Researcher: The target is a DUF1937 family protein from Halodesulfovibrio: MLKVFIACPYTQSDKSICHEQFLVATQLASDIIASDAAAFSPVTHGHPIITQRSDSSMSWKNLRKQSLSFHNWADALLVVDLPSTSECAVIQEDIALFREAEKPVRFIDPSHIQNQLNTLLEEFKRSKLSRL

The starting design is a 94-residue minibinder: GLSAEDRREFYREVFRENSRYWEELARLGKKREAKRLLSLYREFWKAFREYSRSGGKDSKRLREAIRRLMDFLEKSGSEEARRFAEVLRRFLRQ

Modelled complex:
Amino acid sequence: MLKVFIACPYTQSDKSICHEQFLVATQLASDIIASDAAAFSPVTHGHPIITQRSDSSMSWKNLRKQSLSFHNWADALLVVDLPSTSECAVIQEDIALFREAEKPVRFIDPSHIQNQLNTLLEEFKRSKLSRL
Amino acid sequence: GLSAEDRREFYREVFRENSRYWEELARLGKKREAKRLLSLYREFWKAFREYSRSGGKDSKRLREAIRRLMDFLEKSGSEEARRFAEVLRRFLRQ
Repeated sequence: MLKVFIACPYTQSDKSICHEQFLVATQLASDIIASDAAAFSPVTHGHPIITQRSDSSMSWKNLRKQSLSFHNWADALLVVDLPSTSECAVIQEDIALFREAEKPVRFIDPSHIQNQLNTLLEEFKRSKLSRL
Repeated sequence: GLSAEDRREFYREVFRENSRYWEELARLGKKREAKRLLSLYREFWKAFREYSRSGGKDSKRLREAIRRLMDFLEKSGSEEARRFAEVLRRFLRQ
């Protein structure tokens, strides 16, 4: 089974924006799972945890450490292309780590997931088979 | 300097070209070149972030990072490297 890591920006300082980012990451994860693949997103996991607490200044470095453990699990990185994506250091680190591991990295436009996803998942499946 | 929207589009173009060329190098087994590209892209991104934080006003480090990346790309012979270099060259003309 193909295993996909989803990198999506998360603007914790703006509650409305981070909620929209959570919904985008969740829709993408849902579509991947519906296509008979596995998906993990730090945003879909972390957003309910973060919003369960009232302390908006808390450092979530332990959530990042947990998310990094899923890099070994994943076969591929799928990056959600939102306006803030280019400014997100966490996403740039994910990209670098997946490339160093020789795992494929692709961007997806979240406003047109259905037009792109099957092609991207097939590319990921081909890449995984060539590494075996 | 470029507007916020134009800076984002420039970054997206650079990211797409970098990804395409990196995959080509990996497919051809050119591991040293792929590793060098990764390092140059990290330098580009750091410089781009500083440029973006200045509101597009302080481009000195970005232009230096672009120049180093273009020098690397121009040593290739591939169409992927040429396309990537052209995106970067357009920025330098502005």

Where do they meet?

Modeller: Every structure and binding effect here is computed, with nothing measured experimentally. The target offers a hydrophobic patch at I95 and F107, bordered by polar S86 and Q92 and charged residues including E87, R99, E100 and R106. The binder's first helix sets F15 on that patch, while its second contributes L38, R42 and W45. Each trial alters the template, meaning the best design so far.

Researcher: Does binding go down after E23→S?

Modeller: Yes, predicted binding drops. E23, in the binder's first helix, forms a salt bridge with target R106. The variant has no reliable placement, plausibly because small, neutral serine cannot supply that charge pair.

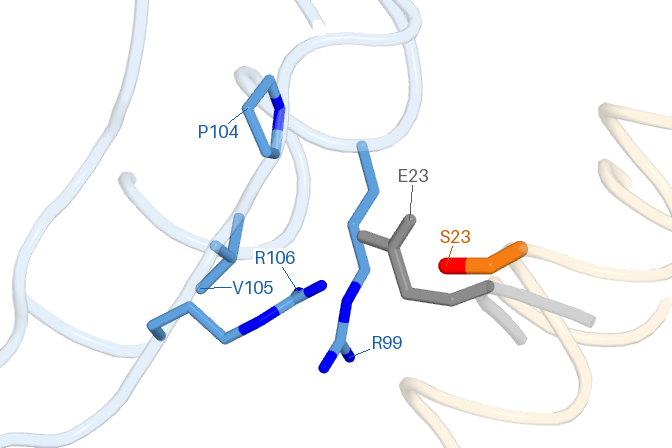
E23→S, with the old side chain in gray, the new one in orange, and target R99, P104, V105 and R106 in blue. Throughout, dashed lines are the polar contacts of just the one model drawn; only those that persist from model to model count as bonds in the text.

Researcher: Is F15→I expected to keep, gain or lose binding?

Modeller: It is expected to lose binding. The phenylalanine rests against target I95 and F107, and with isoleucine the binder's position is uncertain. Being hydrophobic seems insufficient here without the ring's reach and flat face.

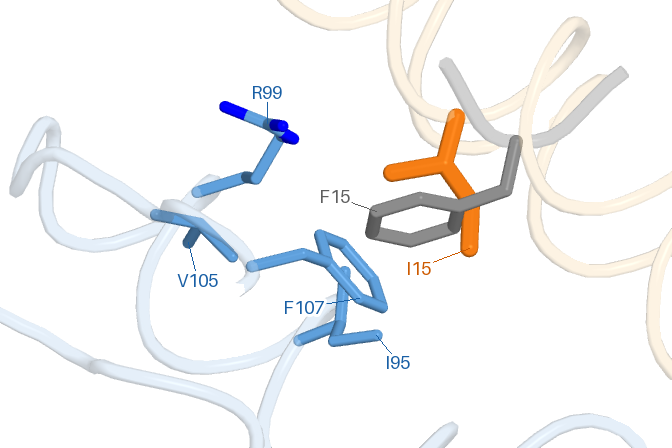
F15→I beside target I95, R99, V105 and F107.

Researcher: Is binding better after E23→D, or not?

Modeller: Far better in the prediction, and this becomes the template. Aspartate keeps the salt bridge to target R106, which now also contacts binder F15. The same charge on a side chain one carbon shorter may let the helix sit more snugly.

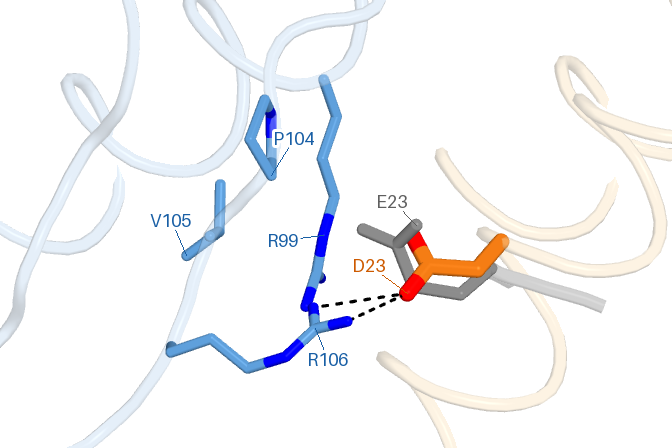
E23→D near target R99, V105 and R106.

Researcher: Does a variant with Y11→Q and A26→R hold the target more tightly?

Modeller: In the model, yes, and both first-helix swaps carry forward. Tyrosine lies against target S86 and F107, whereas glutamine stays on S86 and hydrogen-bonds to its backbone. Binder A26 has no stable partner, and arginine only grazes target E102. The binder also shifts: its R8 leaves target P83 for a salt bridge with E87, its R12 lets go of target D81, and its F15 trades target V105 for S86. Neither swap can take the credit alone.

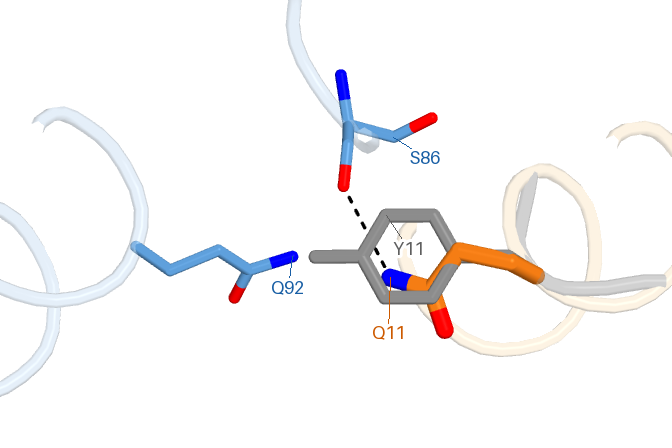
Y11→Q beside target S86 and Q92, with the old binder laid onto the new pose.

Researcher: Would R12→S with F15→Y strengthen the grip?

Modeller: No, the predicted grip weakens greatly, and no clear binding arrangement emerges. In the template's first helix, R12 only brushes target P83 and S86, while F15 nestles among target S86, Q92, I95 and F107. Burying tyrosine's hydroxyl there could be costly, but losing the arginine may matter too.

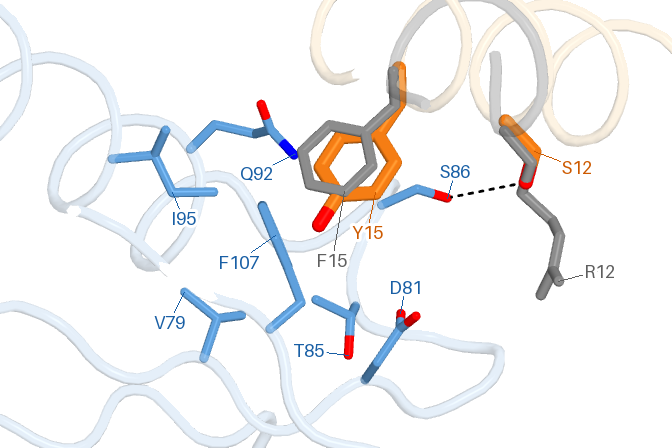
R12→S and F15→Y among target D81, S86, Q92, I95 and F107.

Researcher: Does binding fall after R49→M?

Modeller: Yes, computed binding falls sharply. R49, in the binder's second helix, makes only glancing contact with target A89, and methionine finds no lasting partner. The contacts do not explain so large a loss.

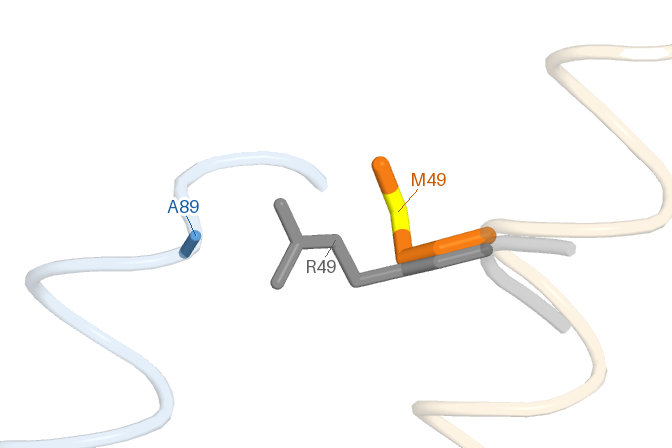
R49→M near target A89.

Researcher: Should L38→I keep, gain or lose binding?

Modeller: It is predicted to lose binding. Leucine touches target A96, R99 and E100, but isoleucine misses A96, perhaps because it branches closer to the backbone. A salt bridge gained between binder K31 and target E102 does not make up the difference.

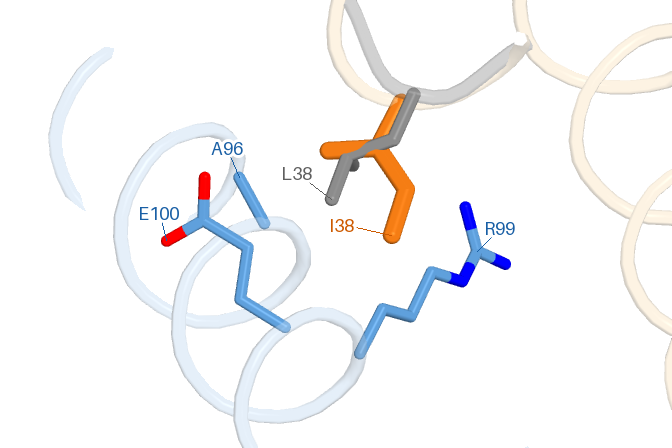
L38→I facing target A96, R99 and E100.

Researcher: Is binding any better with R8→K?

Modeller: No, it is modelled as about the same, so R8 stays. Lysine still lies against target E87 but lacks arginine's salt bridge to it, which suggests that this particular bridge is dispensable.

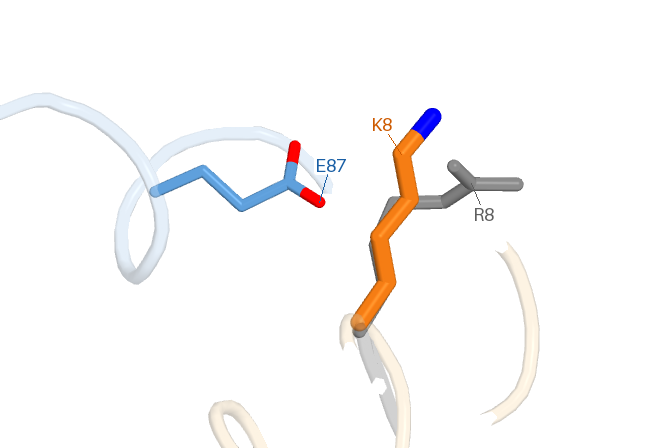
R8→K beside target E87.

Researcher: Does the R49→V variant hold on more tightly?

Modeller: Seemingly not; its predicted grip is similar, and the template stands. Valine gives up the faint contact with target A89 at no apparent cost, so losing that contact is unlikely to explain the methionine result.

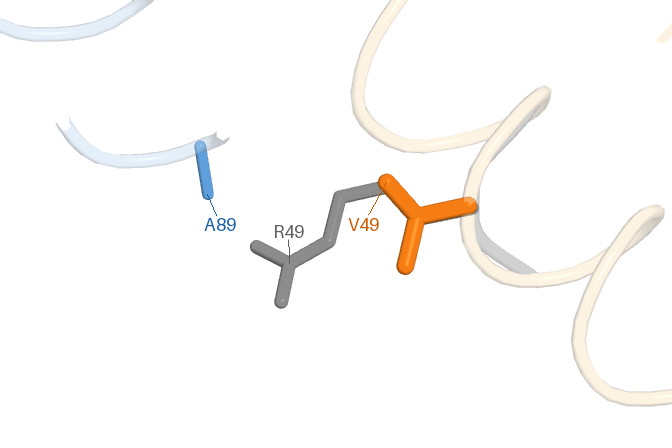
R49→V near target A89.

Researcher: Would R16→S firm up the grip?

Modeller: No, computed binding stays roughly where it is, and the swap is not kept. Neither side chain at this first-helix position engages the target consistently.

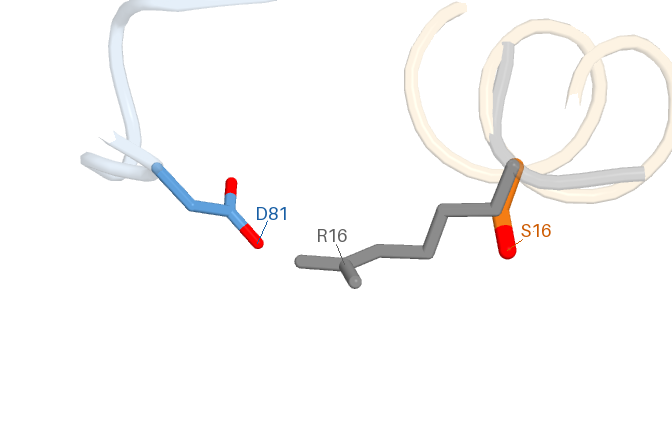
R16→S with target D81.

Researcher: Does binding decline with Y41→W?

Modeller: Yes, steeply in the prediction. Y41, on the binder's second helix, both leans on target Q92 and hydrogen-bonds to it. Tryptophan is bulkier and lacks the hydroxyl, and either difference might be why the variant cannot be placed with confidence.

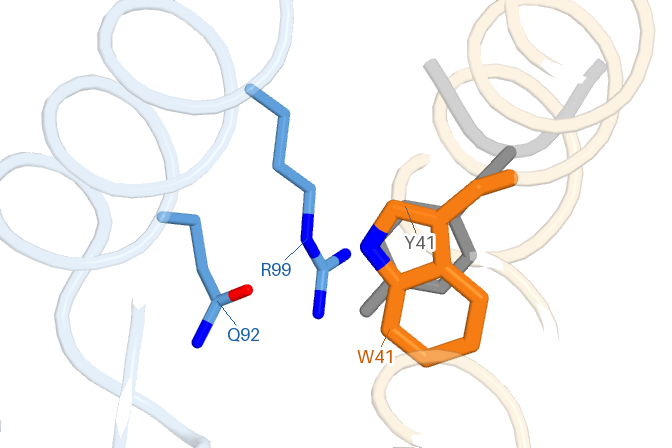
Y41→W near target Q92 and R99.

Researcher: Are R8→Y and L38→G together expected to keep, gain or lose binding?

Modeller: A heavy loss is expected, with no dependable pose. Tyrosine removes the charge that pairs with target E87. Glycine removes the side chain covering target A96, R99 and E100, and may also loosen the helix. This trial cannot separate those effects.

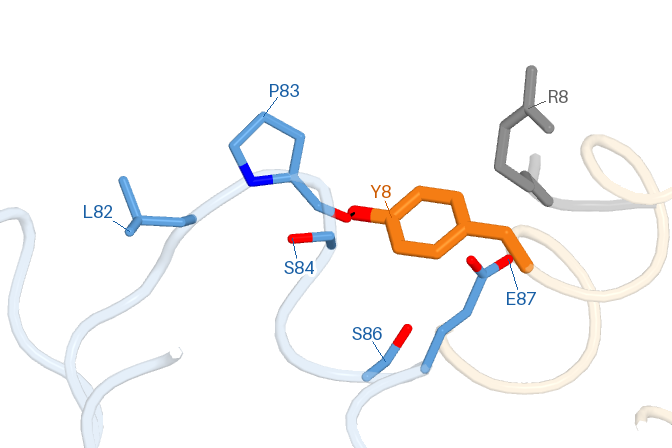
R8→Y near target P83, S86 and E87.

Researcher: Is binding better after Q11→R plus R12→W, or not?

Modeller: No, it is predicted to be much worse, and the binding arrangement is unresolved. In the template, Q11 bonds to the backbone of target S86, while R12 skims target P83 and S86. Two larger neighbours may crowd that stretch, though either could be responsible.

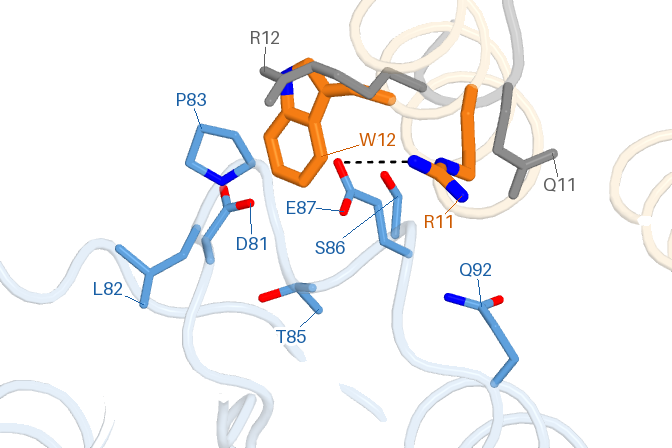
Q11→R and R12→W beside target D81, P83, S86, E87 and Q92.

Researcher: Does F15→N give a tighter hold?

Modeller: No, the modelled hold is far looser, with no convincing placement. Small, polar asparagine probably cannot fill the ring's space among target S86, Q92, I95 and F107. Together with the isoleucine result, this points to a need for both shape and hydrophobicity.

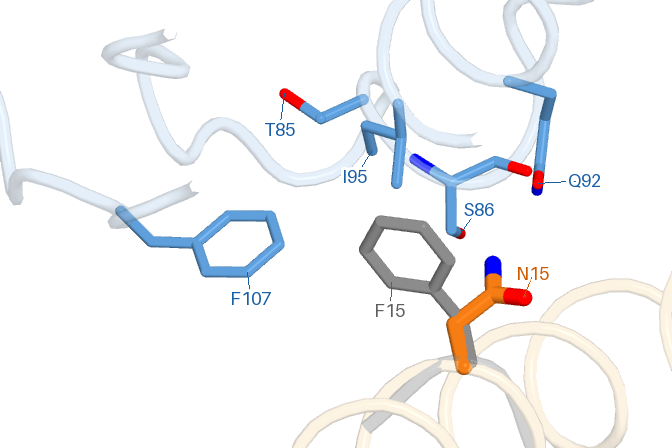
F15→N among target S86, Q92, I95 and F107, with the variant laid onto the earlier design's pose.

Researcher: Would S19→N strengthen the binder's grip?

Modeller: Yes, it strengthens predicted binding and joins the template. Serine, in the first helix, hydrogen-bonds to target R99. Asparagine keeps that bond and also reaches target F107, so its extra length seems useful. Elsewhere, binder Q11 adds a hydrogen bond to target S86, and binder R12 gains a salt bridge with target E87.

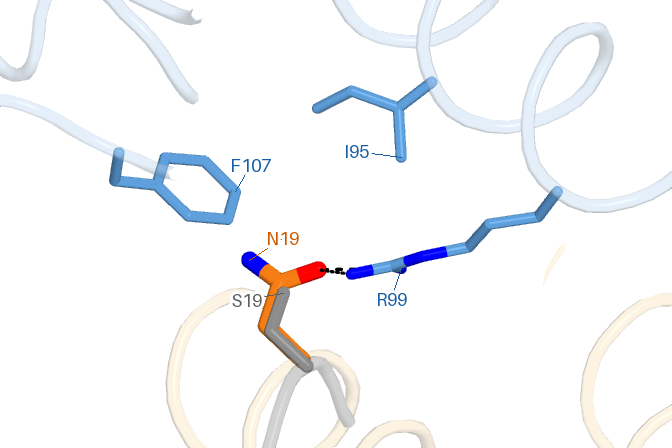
S19→N beside target I95, R99 and F107.

Researcher: Does binding go down after N19→D?

Modeller: Yes, it goes down in the model. Aspartate forms salt bridges with target R99 and R106, but the contact with F107 disappears and the binder shifts. Its R8 moves from target E87 to P83, its R12 pairs with target D81, and its Q11 loses the backbone bond to target S86. The new charge may pull the helix away from a better overall fit.

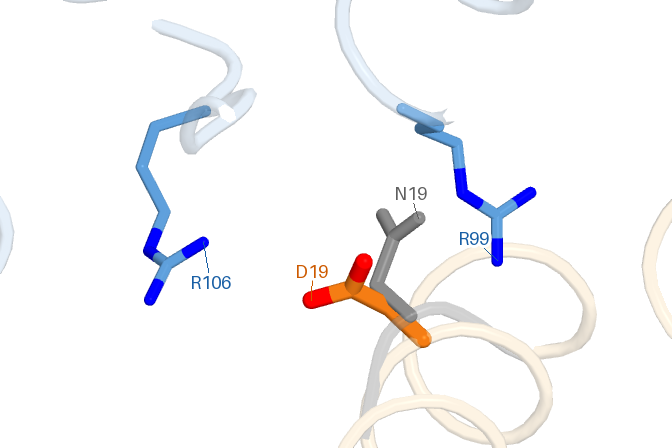
N19→D near target R99 and R106, with the old binder laid onto the new pose.

Researcher: Is R12→Y likely to keep, gain or lose binding?

Modeller: It is predicted to keep about the same binding, so the template is unchanged. Arginine bonds to the backbone of target P83 and pairs with E87. Tyrosine instead hydrogen-bonds to target D81 and lies along D81, L82 and P83. Binder W45 gains a bond to the backbone of target S86, while binder Y41 loses target Q92, so gains and losses may cancel.

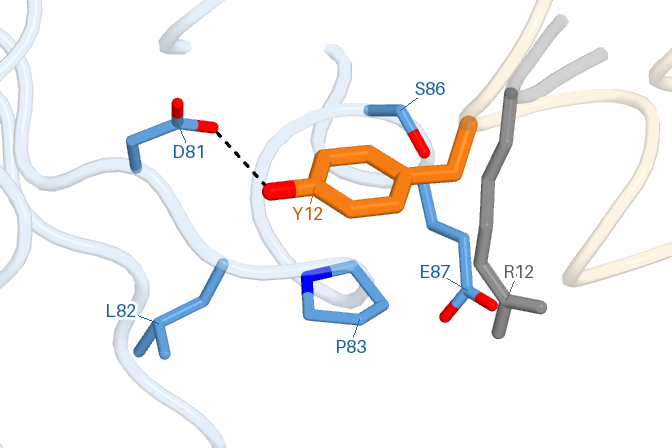
R12→Y beside target D81, L82, P83 and E87.

Researcher: Which design is best overall?

Modeller: The one carrying Y11→Q, S19→N, E23→D and A26→R, which has a confidently modelled interface and far better predicted binding than the start: GLSAEDRREFQREVFRENNRYWDELRRLGKKREAKRLLSLYREFWKAFREYSRSGGKDSKRLREAIRRLMDFLEKSGSEEARRFAEVLRRFLRQ

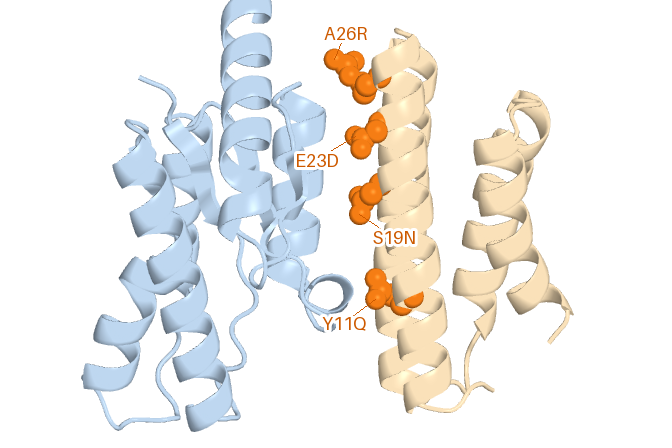
The whole final complex, with the target pale blue, the binder pale orange, and side chains that differ from the start as orange spheres.

Researcher: What does this target want from a binder?

Modeller: On the first helix, the predictions favor phenylalanine at 15 over target I95 and F107, neutral asparagine at 19 against target R99 and F107, and a short acid at 23 for target R106. Glutamine at 11 suits target S86, though its benefit is seen only alongside arginine at 26. On the second helix, they favor leucine at 38 by target R99 and E100, and tyrosine at 41 on target Q92. Binder W22, R42 and W45 also line the interface, but no trial varies them.

There is some latitude, since lysine at 8, tyrosine at 12, serine at 16 and valine at 49 each leave predicted binding similar. The predictions argue against replacing the ring at 15, dropping the charge at 23, moving the branch at 38, or using tryptophan at 41 or methionine at 49. They also disfavor aspartate at 19, where new salt bridges come at the expense of contacts elsewhere.